The target was YjaB, a putative bacterial N-acetyltransferase. Its binding site combined helices bearing aromatic and charged side chains, several β-strands and the adjoining loops.

Target sequence: MIRKFETRDTESIVDVWLSASKLAHPFLSDSFLKKETDNVRNLYLPNAETWVADVDGSVVGFIALLGNEVGGLFVDPHFHGRKLGKALVDQAVSLHGLIELEVFKHNKIGRKFYARYGFEKISEGYNDMSEQFVLRLRYSA

The starting binder was a 115-residue nanobody: QLQLVESGGGLVQAGGSMRLSCAASRNGIFPYMGWHRQAPGKQRELVAKIESGIIDYADSVKGRFTISRDNTKNTVYLQMNSLKVEDTAVYYCAADGWGFFETYWGQGTQVTVSS

In silico complex, binder last:
Amino acid sequence: MIRKFETRDTESIVDVWLSASKLAHPFLSDSFLKKETDNVRNLYLPNAETWVADVDGSVVGFIALLGNEVGGLFVDPHFHGRKLGKALVDQAVSLHGLIELEVFKHNKIGRKFYARYGFEKISEGYNDMSEQFVLRLRYSA
Amino acid sequence: QLQLVESGGGLVQAGGSMRLSCAASRNGIFPYMGWHRQAPGKQRELVAKIESGIIDYADSVKGRFTISRDNTKNTVYLQMNSLKVEDTAVYYCAADGWGFFETYWGQGTQVTVSS
Repeated sequence: MIRKFETRDTESIVDVWLSASKLAHPFLSDSFLKKETDNVRNLYLPNAETWVADVDGSVVGFIALLGNEVGGLFVDPHFHGRKLGKALVDQAVSLHGLIELEVFKHNKIGRKFYARYGFEKISEGYNDMSEQFVLRLRYSA
Repeated sequence: QLQLVESGGGLVQAGGSMRLSCAASRNGIFPYMGWHRQAPGKQRELVAKIESGIIDYADSVKGRFTISRDNTKNTVYLQMNSLKVEDTAVYYCAADGWGFFETYWGQGTQVTVSS
């Protein structure tokens, strides 16, 4: 079930973010990941429109939005293959029509998912904090 | 798409003060905002940053420069006091978007400190 984020979901979202990031972003340092868990908890969630994937009372995925911008899409690796990522993106598309996001160039899992969903690459950039190349993607319903 | 718009540069005498501003062209969540500078013939260097609420300064500007931000306006400021000739450079605003966004750079504003 896709439902709106509630404050009590915060630690579950941090856990999902961390476990999914360790799988998808092995190129990121542990110190970067630790800083980002603080950002998820204290900066992103208080300021974003967030929807969660709730499976039998467990939050196992989320999508965080600012307008038509996707700041994060993460699914617990143990729940991959159940189309939860698609369900989360479908929610964002139903709300906003056109959505954009960035994905690390070396994130094979994310890039494959977005390509299968129908996202198109519109540019490439560089993130100095993580020292990684980044692709900007767009989907129009 | 996202642009950083800098203002406040110019000519100032040594010992003087100057304030730079940088605003994001649209709403966003920026875990990192900061100032870098590039003097003629030198590599671009960090001047000051705010990263997840933590402020850090280059040693050469500690005690003279102050970085601050207004999250409601997505704006970062650099207050530069006790300016020296060696502070002469093009000053660039930089910001990372939330998560894994690329680093966005302003076009730069010239600061010239005359003796």

Residues are numbered sequentially along each chain, not by an antibody scheme. All structures and effects on binding were computed rather than measured. Each trial modified the best design so far, termed the template, and was compared with it.

## Trial 1: positions 100 and 103

Phe100→Trp and Thr103→His altered the binder's third complementarity-determining region (CDR3). Phe100 had only grazed the target, whereas Thr103 hydrogen-bonded to the backbone of target Tyr126 and Asp128. The variant was predicted to be a poorer binder than the template. It could not be placed reliably on the target, and neither substitution could be singled out.

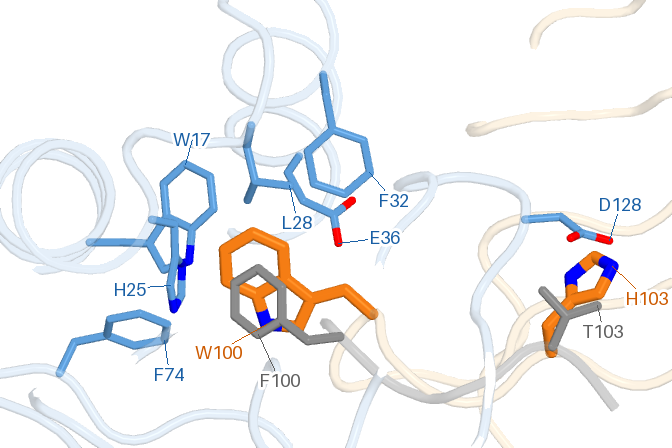
Phe100→Trp and Thr103→His with target Trp17, Phe32 and Asp128, showing old side chains in gray, new ones in orange and target residues in blue. Dashes in these pictures mark polar contacts in a single prediction; the text follows the consensus of the predictions, so the two can differ.

## Trial 2: position 101

Phe101→Gly removed a CDR3 ring that lay against target Glu102, at a position whose backbone bonded to target Glu102 and Asn127. For predicted binding, the substitution was beneficial, and the variant became the template. Gly101 kept only the Asn127 bond, and binder Tyr104 lost its hydrogen bond to target Glu102. Glycine may have let the loop settle, since neighbouring Phe100 now packed more fully against the target.

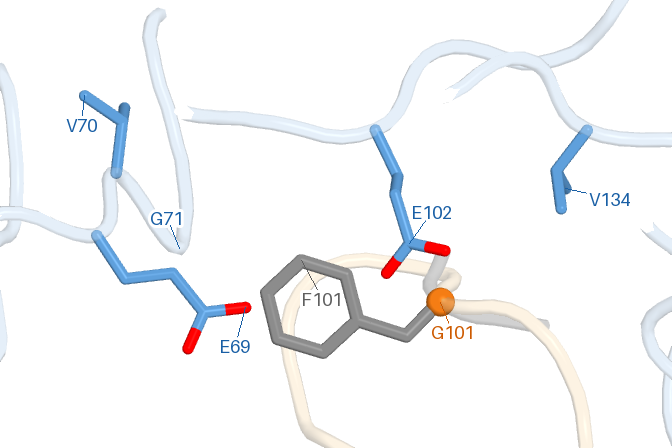
Phe101→Gly with target Glu69, Glu102 and Val134.

## Trial 3: positions 96 and 100

Asp96→Arg and Phe100→Arg placed two positive charges in CDR3. Asp96 had hydrogen-bonded to target Asn127, while Phe100 nestled among target Trp17, His25, Phe32, Glu36 and Phe104. The computed change in binding was a large decrease. No dependable complex emerged. Burying a charge in a largely aromatic pocket was plausibly costly, although either substitution could have been responsible.

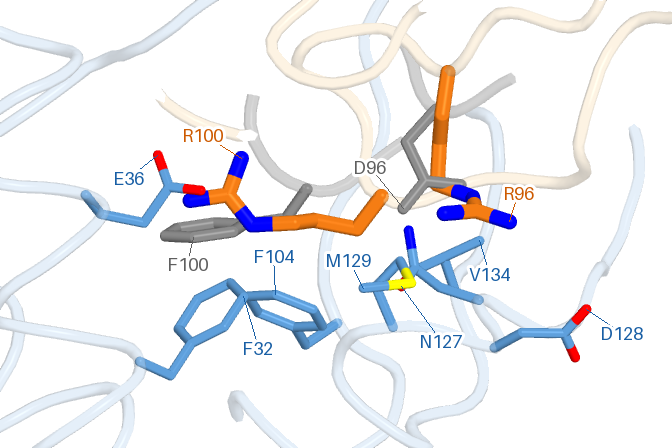
Asp96→Arg and Phe100→Arg with target Phe32, Phe104 and Asn127.

## Trial 4: position 104

Tyr104→Ser shortened a CDR3 residue that merely brushed target Glu102 and Arg136. The resulting binder was predicted to be comparable to the template, which was retained. Serine made no persistent contact, and gains and losses elsewhere apparently balanced, suggesting that the ring contributed little.

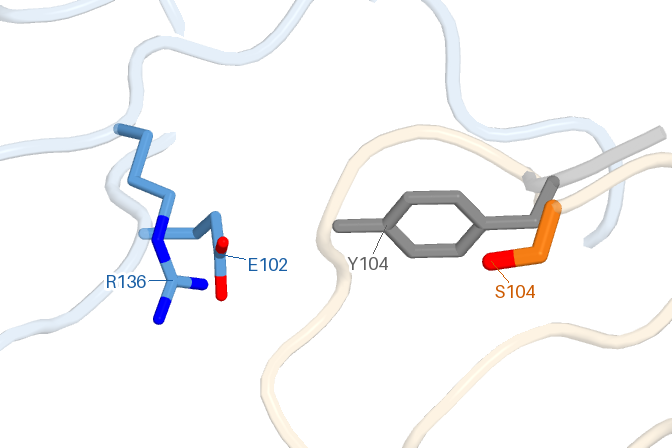
Tyr104→Ser with target Glu102 and Arg136.

## Trial 5: position 103

Thr103→Asn replaced the CDR3 residue that paired backbone to backbone with target Tyr126 and both touched and hydrogen-bonded to Asp128. In the model, it appeared to hurt binding severely. The binding mode became uncertain. Threonine's β-branched side chain favors an extended backbone and may have supported the pairing.

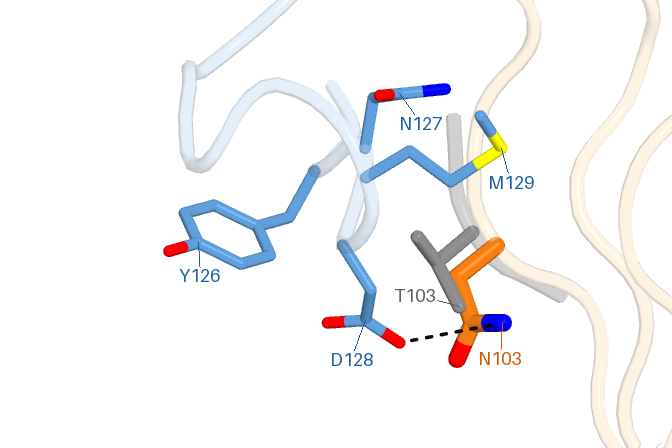
Thr103→Asn with target Tyr126, Asn127 and Asp128.

## Trial 6: positions 51 and 102

Glu51→Lys in CDR2 accompanied Glu102→Pro in CDR3. Glu51 had formed a salt bridge with target Lys35, and binder Glu102 a backbone hydrogen bond with the identically numbered target Glu102. The pair was expected to give a far poorer binder than the template. No trustworthy geometry was obtained. Charge reversal near Lys35 and proline's lack of an amide hydrogen were both possible causes.

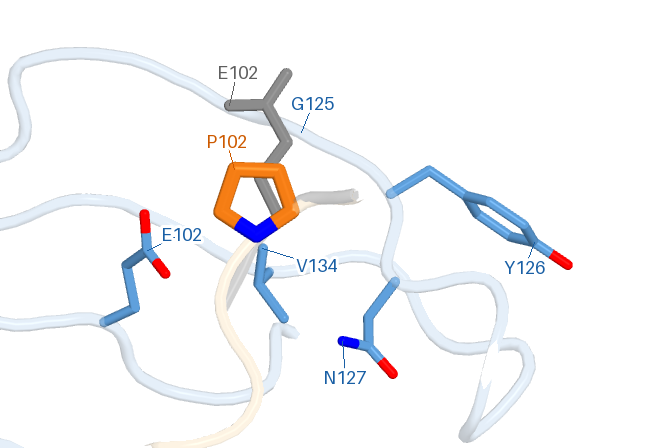
Glu102→Pro in the binder with target Glu102, Gly125 and Tyr126.

## Trial 7: positions 26 and 52

Arg26→Ile in CDR1 was combined with Ser52→Arg in CDR2. Arg26 had sat near the similarly charged target Arg136, and Ser52 hydrogen-bonded to target Asn39. For modelled binding, the combination was very harmful. The binder had no well-defined placement. Arginine may have been too bulky beside Asn39, but its effect was not isolated.

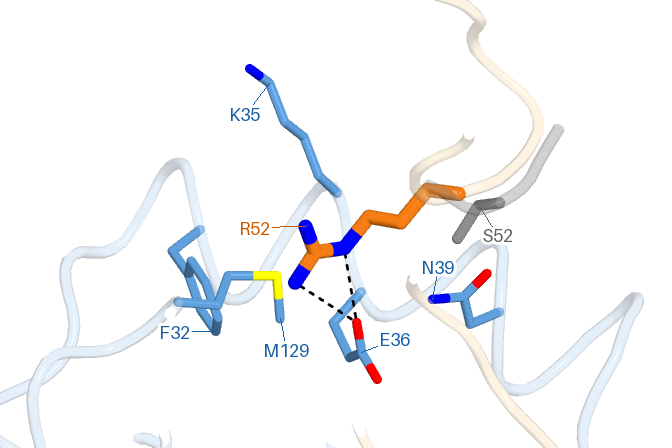
Ser52→Arg with target Lys35, Glu36 and Asn39.

## Trial 8: position 98

Trp98→Leu changed a CDR3 residue lodged against target Tyr44, Ala48, Ala64, Leu65, Leu66 and Gly71. Predicted binding showed a large decrease. The complex could not be modelled with confidence, but leucine, though hydrophobic, was probably too small to cover the surface occupied by the indole ring.

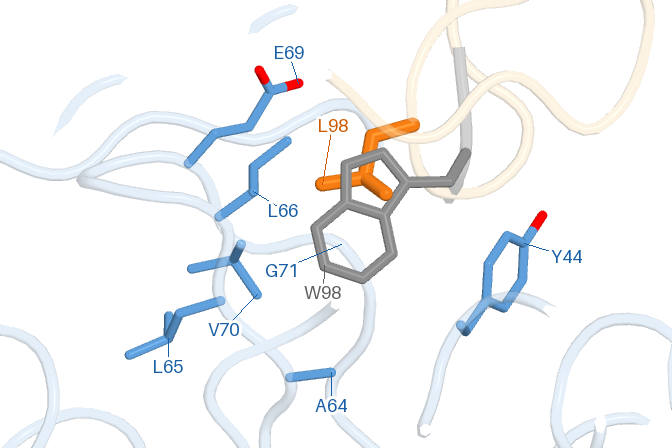
Trp98→Leu with target Tyr44, Ala64, Leu66 and Gly71.

## Trial 9: position 96

Asp96→Phe put a ring where the binder's aspartate had bonded to target Asn127 and touched Met129. This binder was computed to be weaker than the template. Phenylalanine still met Met129 but lost the hydrogen bond, and binder Phe100 lost contact with target Trp17. New bonds elsewhere in CDR3 apparently did not compensate.

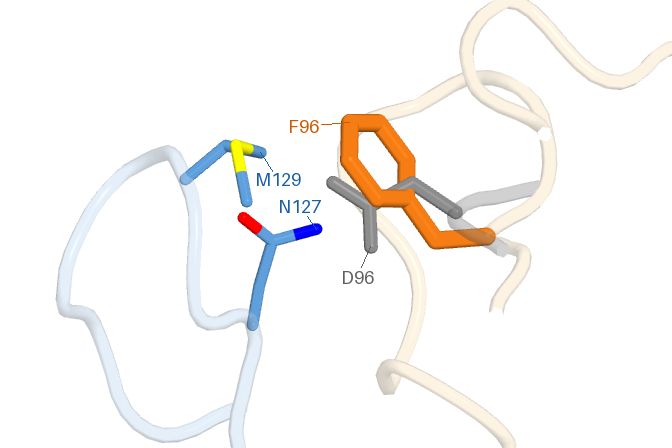
Asp96→Phe with target Asn127 and Met129.

## Trial 10: positions 101 and 104

Gly101→Asp and Tyr104→Arg added opposite charges to CDR3. The Gly101 backbone had bonded to target Asn127, while Tyr104 skimmed target Glu102 and Arg136. Together they seemed to hurt predicted binding greatly. No credible arrangement was found. Position 101 may accommodate side chains poorly, consistent with trial 2, although Arg104 could also have repelled target Arg136.

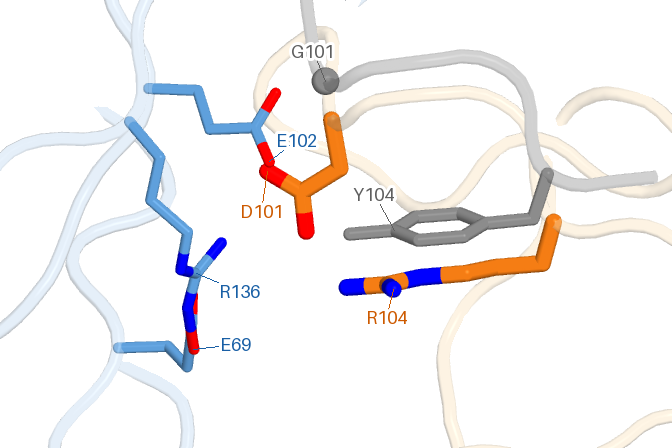
Gly101→Asp and Tyr104→Arg with target Glu69, Glu102 and Arg136.

## Trial 11: positions 96 and 100

Asp96→Glu lengthened the binder's acid beside target Asn127 and Met129, and Phe100→Tyr added a hydroxyl within the target's aromatic pocket. The variant was predicted to bind on par with the template and was not carried forward. Glu96 added hydrogen bonds to the backbone of target Asp128 and Met129. Tyr100 bonded to target Trp17 and Glu36 but no longer packed against Trp17 or His25, so the polar gains may have been offset.

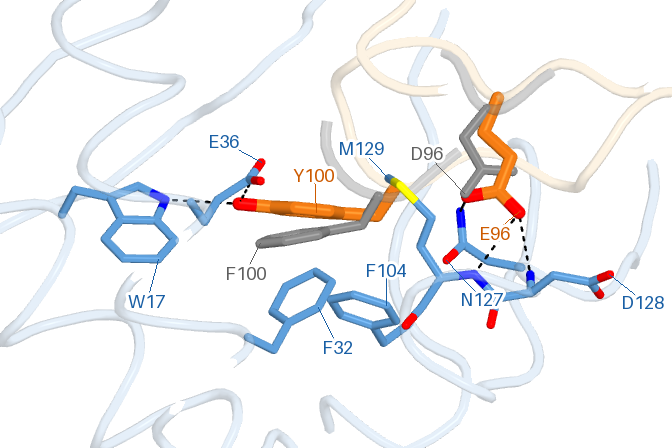
Asp96→Glu and Phe100→Tyr with target Trp17, Glu36, Asp128 and Met129.

## Trial 12: positions 51 and 96

Glu51→Asp shortened the binder's salt-bridge partner for target Lys35, while Asp96→Glu again extended the residue beside target Asn127 and Met129. For computed binding, the pair was beneficial, and both entered the template. Asp51 preserved the salt bridge. Glu96 kept the Asn127 bond and reached the backbone of target Asp128 and Met129, despite approaching the negative charge of Asp128. That reach may have helped, but neither substitution was tested alone.

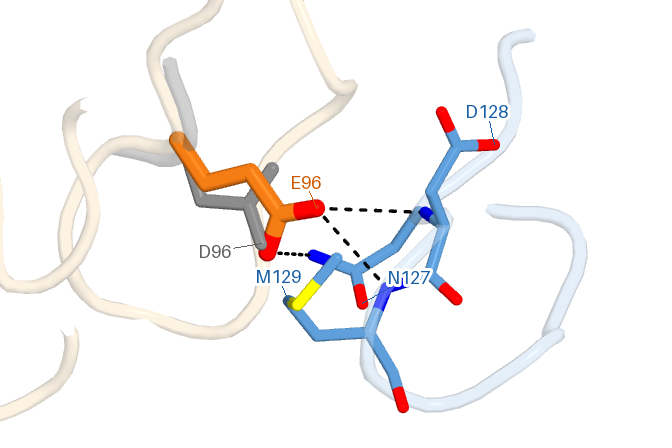
Asp96→Glu with target Asn127, Asp128 and Met129.

## Trial 13: position 102

Glu102→Arg reversed the charge of a binder residue that rested on target Gly125, close to target Glu102. The predicted change in binding was an increase, and the variant became the template. Arginine retained the backbone hydrogen bond to target Glu102, added a salt bridge to it and bonded to target Ser123. Exchanging repulsion for attraction probably explained the gain.

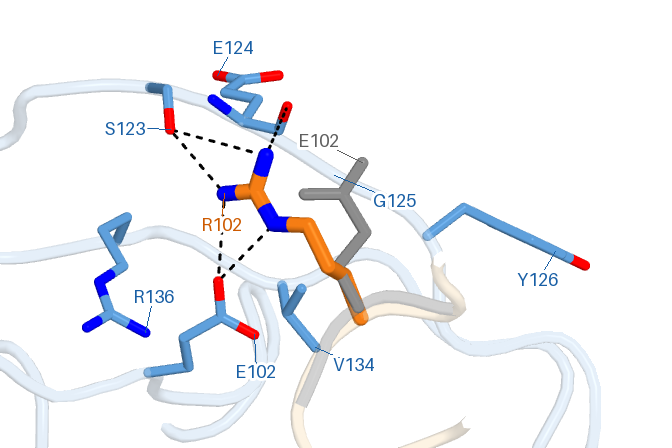
Glu102→Arg in the binder with target Glu102, Ser123 and Gly125.

## Trial 14: position 31

Pro31→Asp changed a CDR1 residue that leaned on target Tyr44. This binder was modelled as much weaker than the template. Aspartate kept that contact and hydrogen-bonded to Tyr44, but lay near target Glu36. Repulsion, perhaps with the loss of proline's rigidity, likely outweighed the new bond.

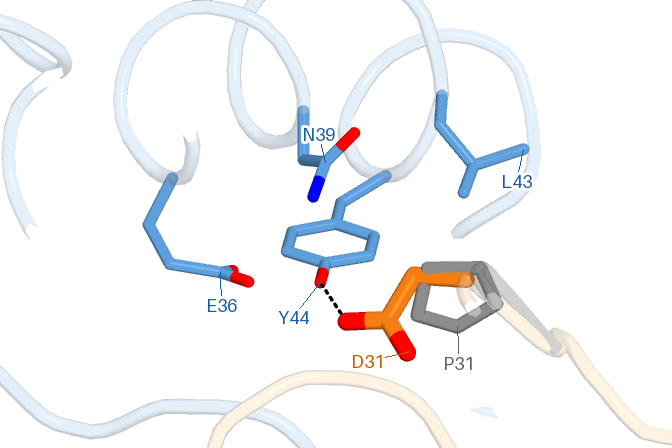
Pro31→Asp with target Glu36 and Tyr44.

## Trial 15: position 29

Ile29→Val removed one carbon from a CDR1 side chain touching target Leu43, Tyr44 and Asn47. It appeared to hurt predicted binding severely. Valine lost target Leu43 and met Leu66 instead, while binder Trp98 lost target Leu65. Their shared packing may have shifted, although these changes hardly explained so large an effect.

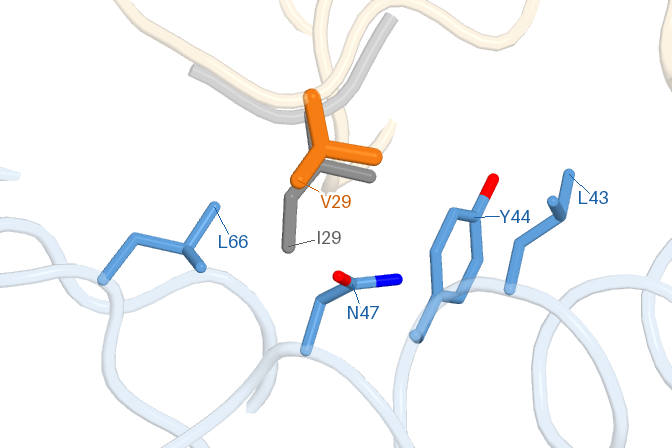
Ile29→Val with target Leu43, Tyr44, Asn47 and Leu66.

## Trial 16: position 102

Arg102→Trp replaced the binder residue that formed a salt bridge with target Glu102 and a hydrogen bond with Ser123. The variant was predicted to be a far poorer binder than the template. Tryptophan kept the backbone bond and spread across target Ser123 to Tyr126, Val134 and Arg136, but lost both polar side-chain interactions. Charge complementarity seemingly mattered more here than contact area.

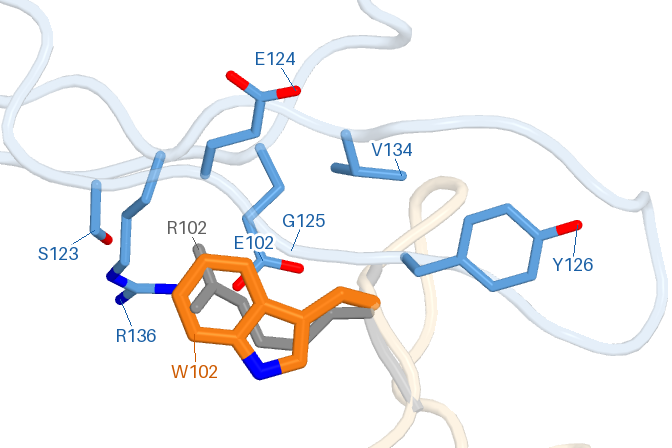
Arg102→Trp with target Glu102, Ser123, Val134 and Arg136.

## The best design and the target's preferences

The best design came from trial 13 and carried Glu51→Asp, Asp96→Glu, Phe101→Gly and Glu102→Arg. Its predicted binding was far better than that of the starting nanobody, although its interface was modelled with only moderate confidence.

Final sequence: QLQLVESGGGLVQAGGSMRLSCAASRNGIFPYMGWHRQAPGKQRELVAKIDSGIIDYADSVKGRFTISRDNTKNTVYLQMNSLKVEDTAVYYCAAEGWGFGRTYWGQGTQVTVSS

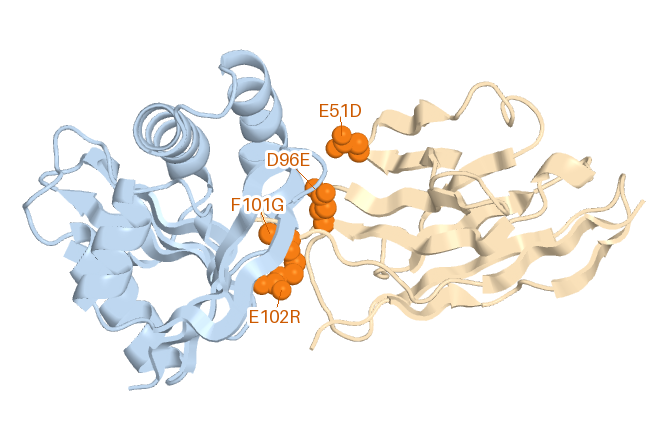
The final complex, with the target in pale blue, the binder in pale orange and side chains differing from the start as orange spheres.

The predictions favored an interface carried mainly by CDR3, with support from CDR1. Its hydrophobic part comprised binder Trp98, Ile29 and Pro31 around target Tyr44, and binder Phe100 in the aromatic pocket, where tyrosine was tolerated alongside Glu96. Its polar part called for an acid at binder position 96 facing target Asn127 to Met129, glycine at 101, arginine at 102 opposite target Glu102, and threonine at 103 beside target Tyr126. An acid at binder position 51 and serine at 52 were supported only by paired substitutions, while the ring at 104 appeared dispensable.

The predictions disfavored smaller side chains at binder positions 29 and 98, acids at 31 or 102 near target glutamates, asparagine at 103, and aromatic rings at 96, 101 or 102. Additional contacts alone did not ensure better predicted binding, which seemed to depend on matching the local shape and charge of the target.